Side-chain swaps in a nanobody modelled against a RelE/ParE family toxin

The target was a type II toxin-antitoxin system RelE/ParE family toxin from a Flavobacteriales bacterium.

Target sequence: MTLEVSTSARQRLLGIWKRIRDGSSVERAEKVEERLLLRANELLAEPLKGPPEPHLAELNEGHRFLLLGRYKIIYRIIGEVIHITDFFDTKQHPSRMRG

Starting nanobody, numbered sequentially along the chain: QVQLQESGGGLVQAGGSLRLSCAASGRPVILLTMGWFRQAPGKEREFVAAVRWMFGGTYYADSVKGRFTISRDNAKNTVFLQMNSLKPEDTAVYYCAGTTKADFRARASEYDYWGKGTQVTVSS

In silico complex, binder last:
């Protein structure tokens, strides 16, 4: 199993990073980045760990999520690859979630 | 576990160039910081360069700034060290290192994963 972060998920994580940097500090932004990616790394050992994501169920593409605080890490498994599709801030409307 | 493997070392004349590679293999975690350390005989292991995974700065020891360039290819889980304008003082075993921490670290004790090293010898 390998882990791949989509272009849109990378953009979402950058947005989170910048908001925390601007609202707090670079050090805090780096800590949140670290925690999110450590959480995502758990999937390499346990790819089915996250439950199905109900807000993306209509896509029928097997999206799952992990929680870290207010954030969801949205992912799906295609073959031997775990695809991270979003780092979603649950303070935002679910329609902004990316599959 | 993550396994790191260096390649590209060798013998080179002063003023020459080498490109070191380090591949991560096994069951790869995302290593948020990867870097290079070096150790000359009878000396302590010293920091050379580091690069962050995604939002990234590169960091260099003063002794190599302007001569060495670190880069990484996250799709291949590989980090590179381009070494130009080599000096005899650059002669050392070069070690690849990695950590799951996001912040830059110059101390060897702060890295969790290590390669076995590759010899670089710069003749005058």

All structures and effects on binding described here were computed, and only experiments could confirm them.

The first variant was I30F/M54I. In CDR1, I30 had packed against target L3 and N41, with a backbone hydrogen bond to N41, while M54 in CDR2 lay against target R10 and L13. Predicted binding was weaker, and the variant was dropped. The model could not place it reliably, so neither the larger ring at 30 nor the stiffer, branched side chain at 54 could be singled out.

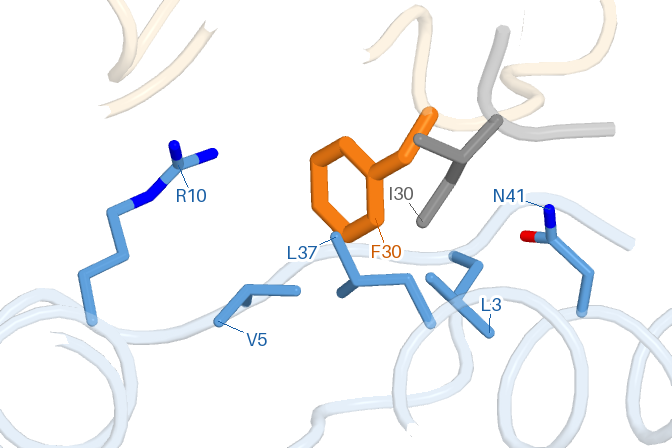
The I30F swap beside target L3, V5, L37 and N41, with the old side chain gray, the new one orange and target residues blue. In every panel, a dashed line is a polar contact in that particular model; the text follows the consensus of the predictions, so the two can differ.

V29R changed a CDR1 valine that only grazed target N41 and L44. This variant was less likely to bind, by the model, and was not kept. No dependable binding geometry emerged, although a long, charged side chain may be a poor match for the nonpolar surface of target L44.

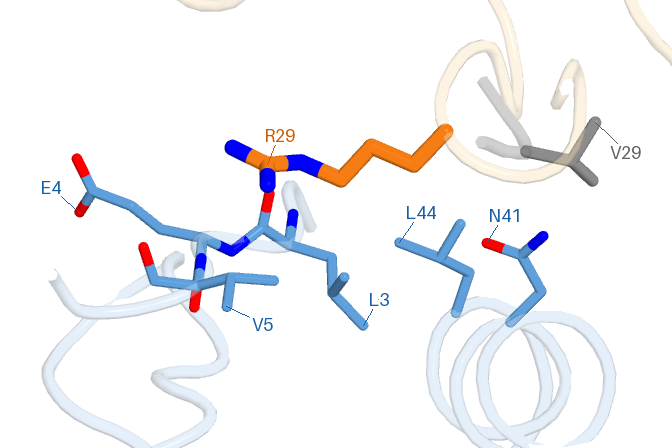
V29R laid onto the earlier design's pose, near target L3, N41 and L44.

R27Y/F55P altered two loops. R27 in CDR1 had brushed target L44 and A45, and F55 in CDR2 had rested on target L13, L14, W17 and E33. The pair was predicted to impair binding and was set aside. Its placement was uncertain. Proline would remove a broad aromatic surface and constrain the backbone, a plausible cost, though the tyrosine may also have contributed.

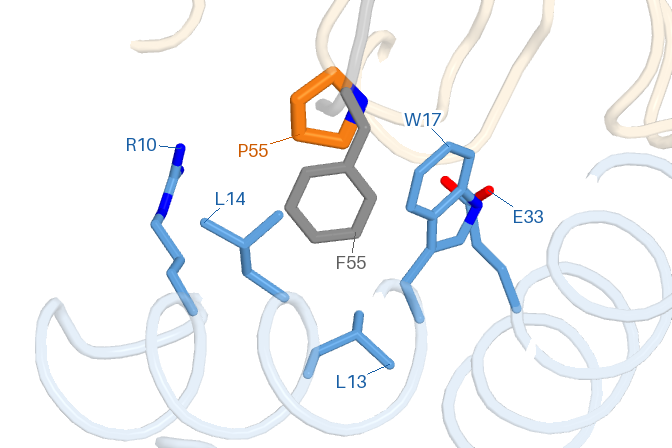
F55P laid onto the earlier design's pose, near target L13, L14, W17 and E33.

I30F was then made alone, replacing the isoleucine that touched target L3 and N41. Computed binding was about the same, and the starting design remained the parent sequence. The phenylalanine packed on target L37 and N41, without the L3 contact or the backbone hydrogen bond. Because the ring was tolerated, the earlier loss with I30F/M54I probably arose from M54I or from the combination.

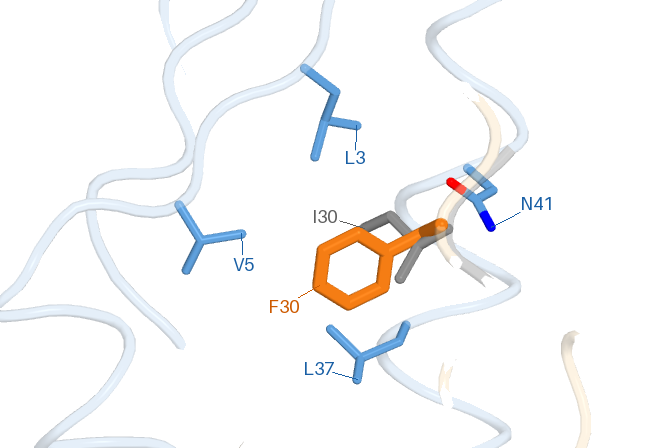
I30F with target L3, V5, L37 and N41.

P28K/L32A made two swaps in CDR1, where P28 had lightly touched target L44 and L32 had packed against target E34 and L37. Predicted binding was much stronger, and this became the parent sequence. K28 made only glancing contact with target T2, L3 and L44, as did A32 with L37. Larger changes appeared elsewhere: binder R27, I30 and M54 gained packing on target L44, L37 and L14, respectively, while I30, M54 and F55 lost packing on N41, R10 and E33. Removing a rigid proline or a bulky leucine may have let the loops settle differently, but neither swap was isolated.

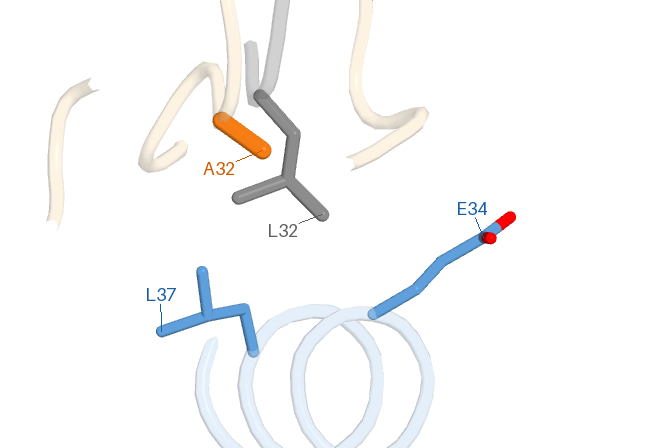
L32A with target E34 and L37.

In the parent sequence, M54 now lay against target L13, L14, W17 and E33, and D103 in CDR3 sat close to the like-charged target E34. With M54L/D103S, computed binding went up, and both swaps were carried forward. L54 kept the methionine's contacts and added a backbone hydrogen bond to target R10, while S103 just reached target E30. Binder K28 and I30 also gained packing on target T2 and V5. A better fit in the largely hydrophobic patch, relief of charge repulsion, or both could account for the gain.

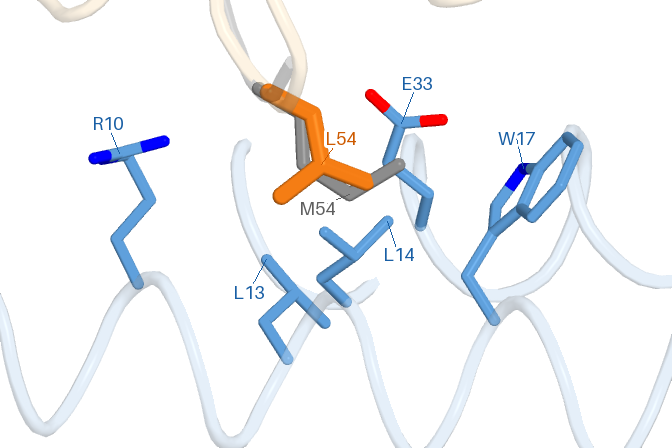
M54L with target R10, L13, L14, W17 and E33.

R52V replaced the CDR2 arginine that formed salt bridges with target E30 and E33. The swap was computed to be highly unfavorable and was discarded. The model found no trustworthy arrangement for the complex. Valine has neither the reach nor the charge to pair with these glutamates, suggesting that the salt bridges helped anchor the nanobody.

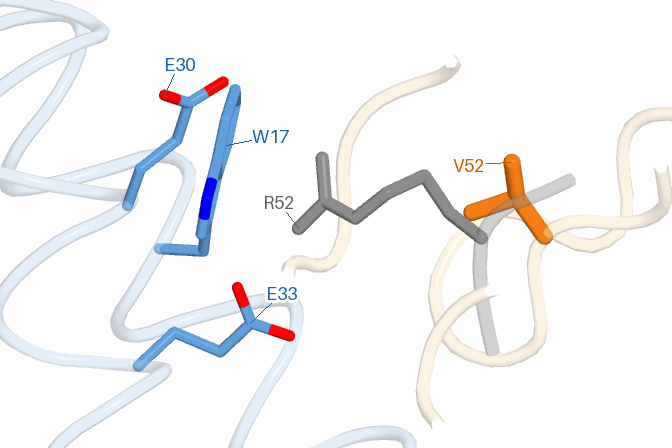
R52V with target W17, E30 and E33.

V29I lengthened a side chain that by this stage packed on target N41 and L44. The variant was more likely to bind, by the model, and became the parent sequence. I29 touched the same two residues, perhaps filling the space more fully with its extra carbon while staying nonpolar. The gain came despite the loss of a hydrogen bond from binder R27 to the target L44 backbone, and of the packing of K28 on target T2 and I30 on target V5.

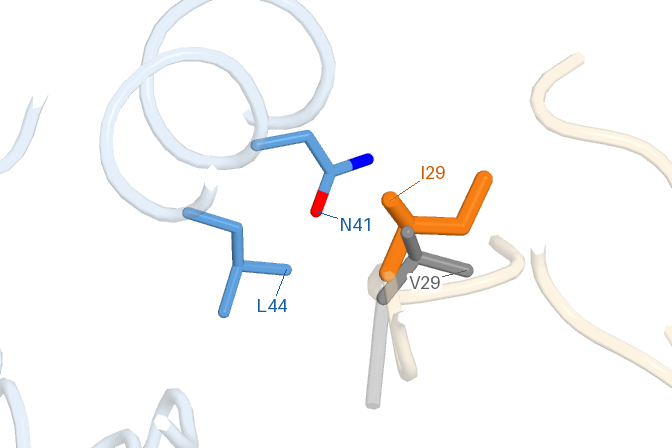
V29I with target N41 and L44.

A102Q changed a CDR3 alanine nestled against target E30, E33 and E34. Computed binding went down sharply, so the alanine stayed. The glutamine packed on E30 and hydrogen-bonded to E33 but no longer packed on E34, and binder R52 gained packing on E30. The new hydrogen bond evidently did not compensate, possibly because the site was too tight for a longer side chain.

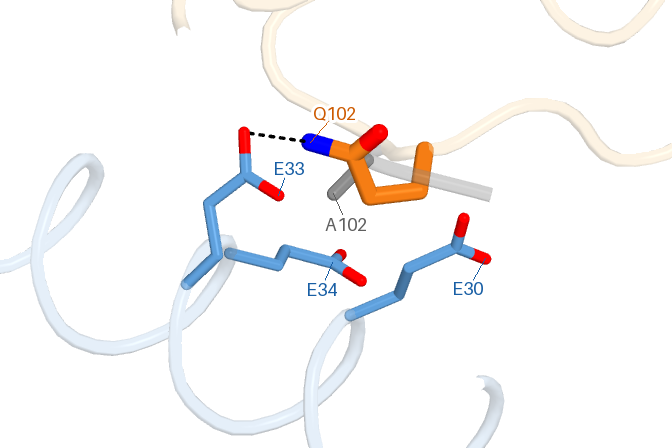
A102Q with target E30, E33 and E34.

R27W/W53I replaced R27, which rested on target L44 and A45, and the CDR2 residue W53, which covered target V5, R10 and L37. Together they were predicted to impair binding severely, and neither was retained. W27 made no lasting contact, and I53 only skimmed R10. Binder L54 lost its backbone hydrogen bond to target R10 and its packing on L14 and W17, although it now packed on R10, and binder I30 regained target V5. The large indole may have helped seat CDR2, but the loss at 27 could have mattered too.

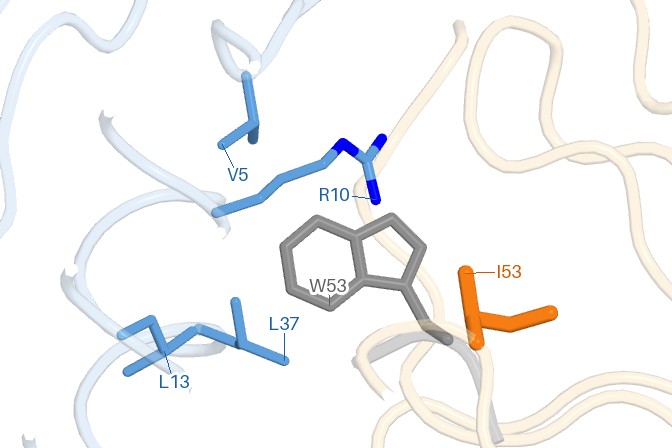
W53I with target V5, R10, L13 and L37.

L54F exchanged the leucine that packed on target L13, L14, W17 and E33 and hydrogen-bonded to R10 through its backbone. Predicted binding was far weaker, and leucine was kept. The phenylalanine touched the same four residues, but the hydrogen bond was gone. The ring may have pushed the loop out of position. Alongside the methionine and isoleucine variants, this suggested that shape mattered here as well as hydrophobicity.

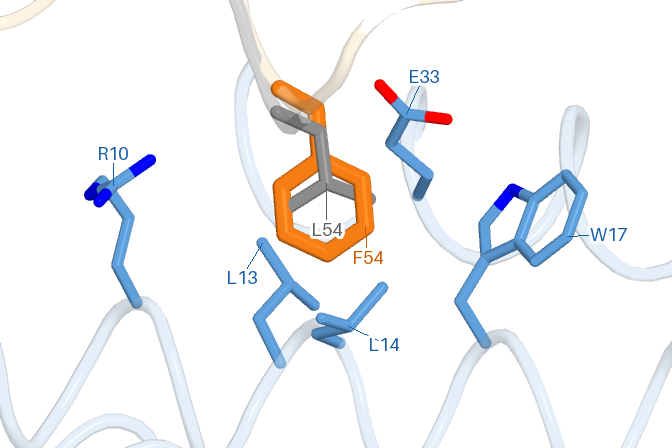
L54F with target R10, L13, L14, W17 and E33.

K28R/R52H changed K28, which grazed target L44, and R52, the partner of target E30 and E33. By the model, this variant was much less likely to bind, and the parent sequence stood. R28 packed on target T2, binder I30 reached target V5, and binder W53 gained a backbone hydrogen bond to target R10. H52, however, offered only a hydrogen bond to E33. Histidine is shorter than arginine and mostly neutral, so the missing salt bridges were the likeliest cause, as with R52V.

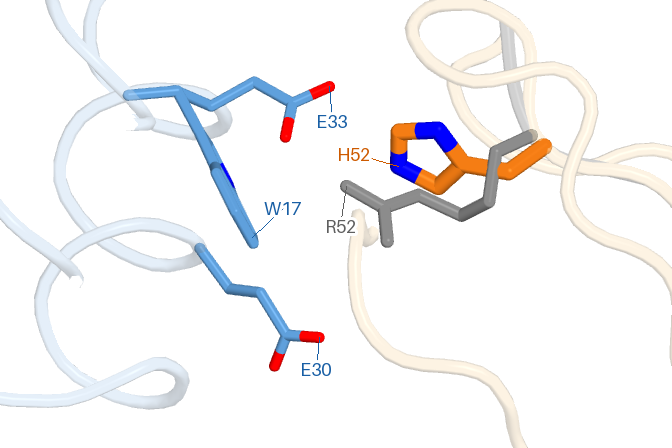
R52H with target W17, E30 and E33.

R52D/W53F replaced the same salt-bridging arginine and the neighboring tryptophan that lay on target V5, R10 and L37. The combination was computed to be strongly unfavorable and was not adopted. F53 preserved all three contacts, whereas D52 had no stable partner. Binder A102 lost its packing on target E34, and binder I30 gained target V5. A negative charge facing two glutamates probably explained much of the drop, leaving the effect of W53F alone unknown.

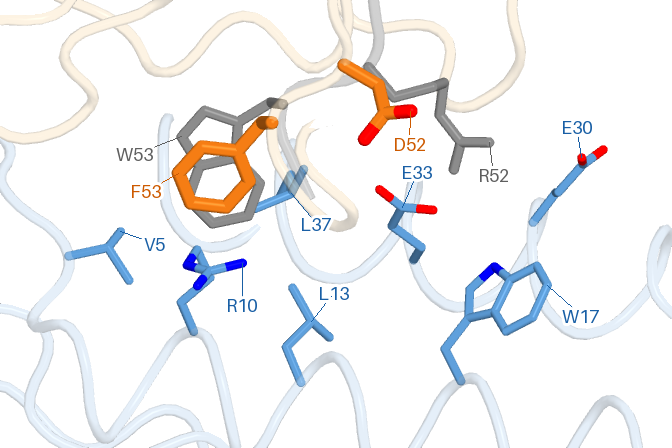
R52D and W53F with target V5, R10, W17, E30, E33 and L37.

K101T/A102V altered adjacent CDR3 residues, of which K101 had packed on target E34 and A102 on target E30, E33 and E34. Computed binding went down, and the swaps were dropped. T101 scarcely reached E34, while V102 kept the alanine's contacts. Either the loss of a long, positive side chain beside the acidic surface or crowding by the valine could have been responsible.

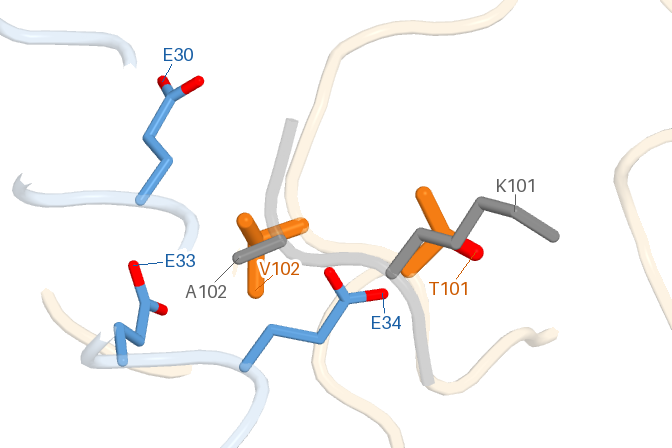
K101T and A102V with target E30, E33 and E34.

A32S added a hydroxyl to an alanine in slight contact with target E33 and L37. The swap was predicted to impair binding and was not carried forward. Serine touched the same residues just as lightly, so the contacts did not explain the result. One possibility is that its hydroxyl was partly buried without a partner.

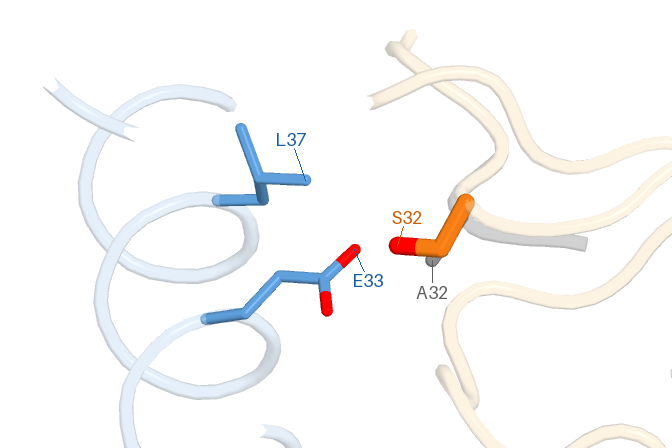
A32S with target E33 and L37.

K28R/I29R replaced K28, which brushed target L44, and I29, which packed on target N41 and L44. Predicted binding was weaker, and the parent sequence was unchanged. R28 packed on target T2 and formed a hydrogen bond between its backbone and that of target L3, and binder I30 gained target V5. R29 kept N41 but lost L44. In line with V29R, giving up nonpolar packing at 29 was a likely cost, although K28R was never examined alone.

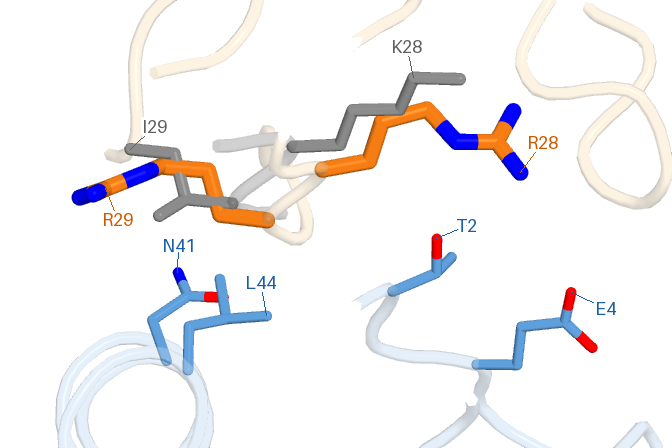
K28R and I29R with target T2, E4, N41 and L44.

The best design overall carried P28K, V29I, L32A, M54L and D103S. Its predicted binding was much stronger than that of the starting nanobody, and its interface was modelled with confidence.

Final sequence: QVQLQESGGGLVQAGGSLRLSCAASGRKIILATMGWFRQAPGKEREFVAAVRWLFGGTYYADSVKGRFTISRDNAKNTVFLQMNSLKPEDTAVYYCAGTTKASFRARASEYDYWGKGTQVTVSS

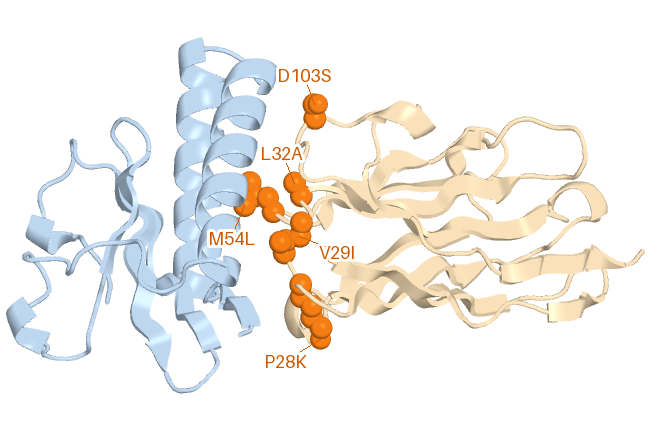
The whole final complex, with the target pale blue, the binder pale orange and side chains that differ from the start as orange spheres.

Against the acidic patch of target E30, E33 and E34, the predictions favored arginine at binder position 52, and every variant lacking it fared far worse. They also favored keeping K101 and a small alanine at 102, with a neutral residue at 103, though serine there was only tested together with M54L. Against the largely hydrophobic surface of target V5, L13, L14, W17 and L37, they favored W53 and F55 flanking a leucine at 54, whose backbone bonded to target R10. The evidence for those two aromatic residues came from their contacts and from paired swaps.

In CDR1, the predictions favored isoleucine at 29 against target N41 and L44, isoleucine or phenylalanine at 30, and K28 together with a small, nonpolar A32. Binder R27 on target L44 and A45, and T100 on target L38, completed the modelled interface. They disfavored short or acidic side chains at 52, arginine at 29, serine at 32, phenylalanine at 54 and added bulk at 102, even where the new residue kept its neighbors or gained a hydrogen bond.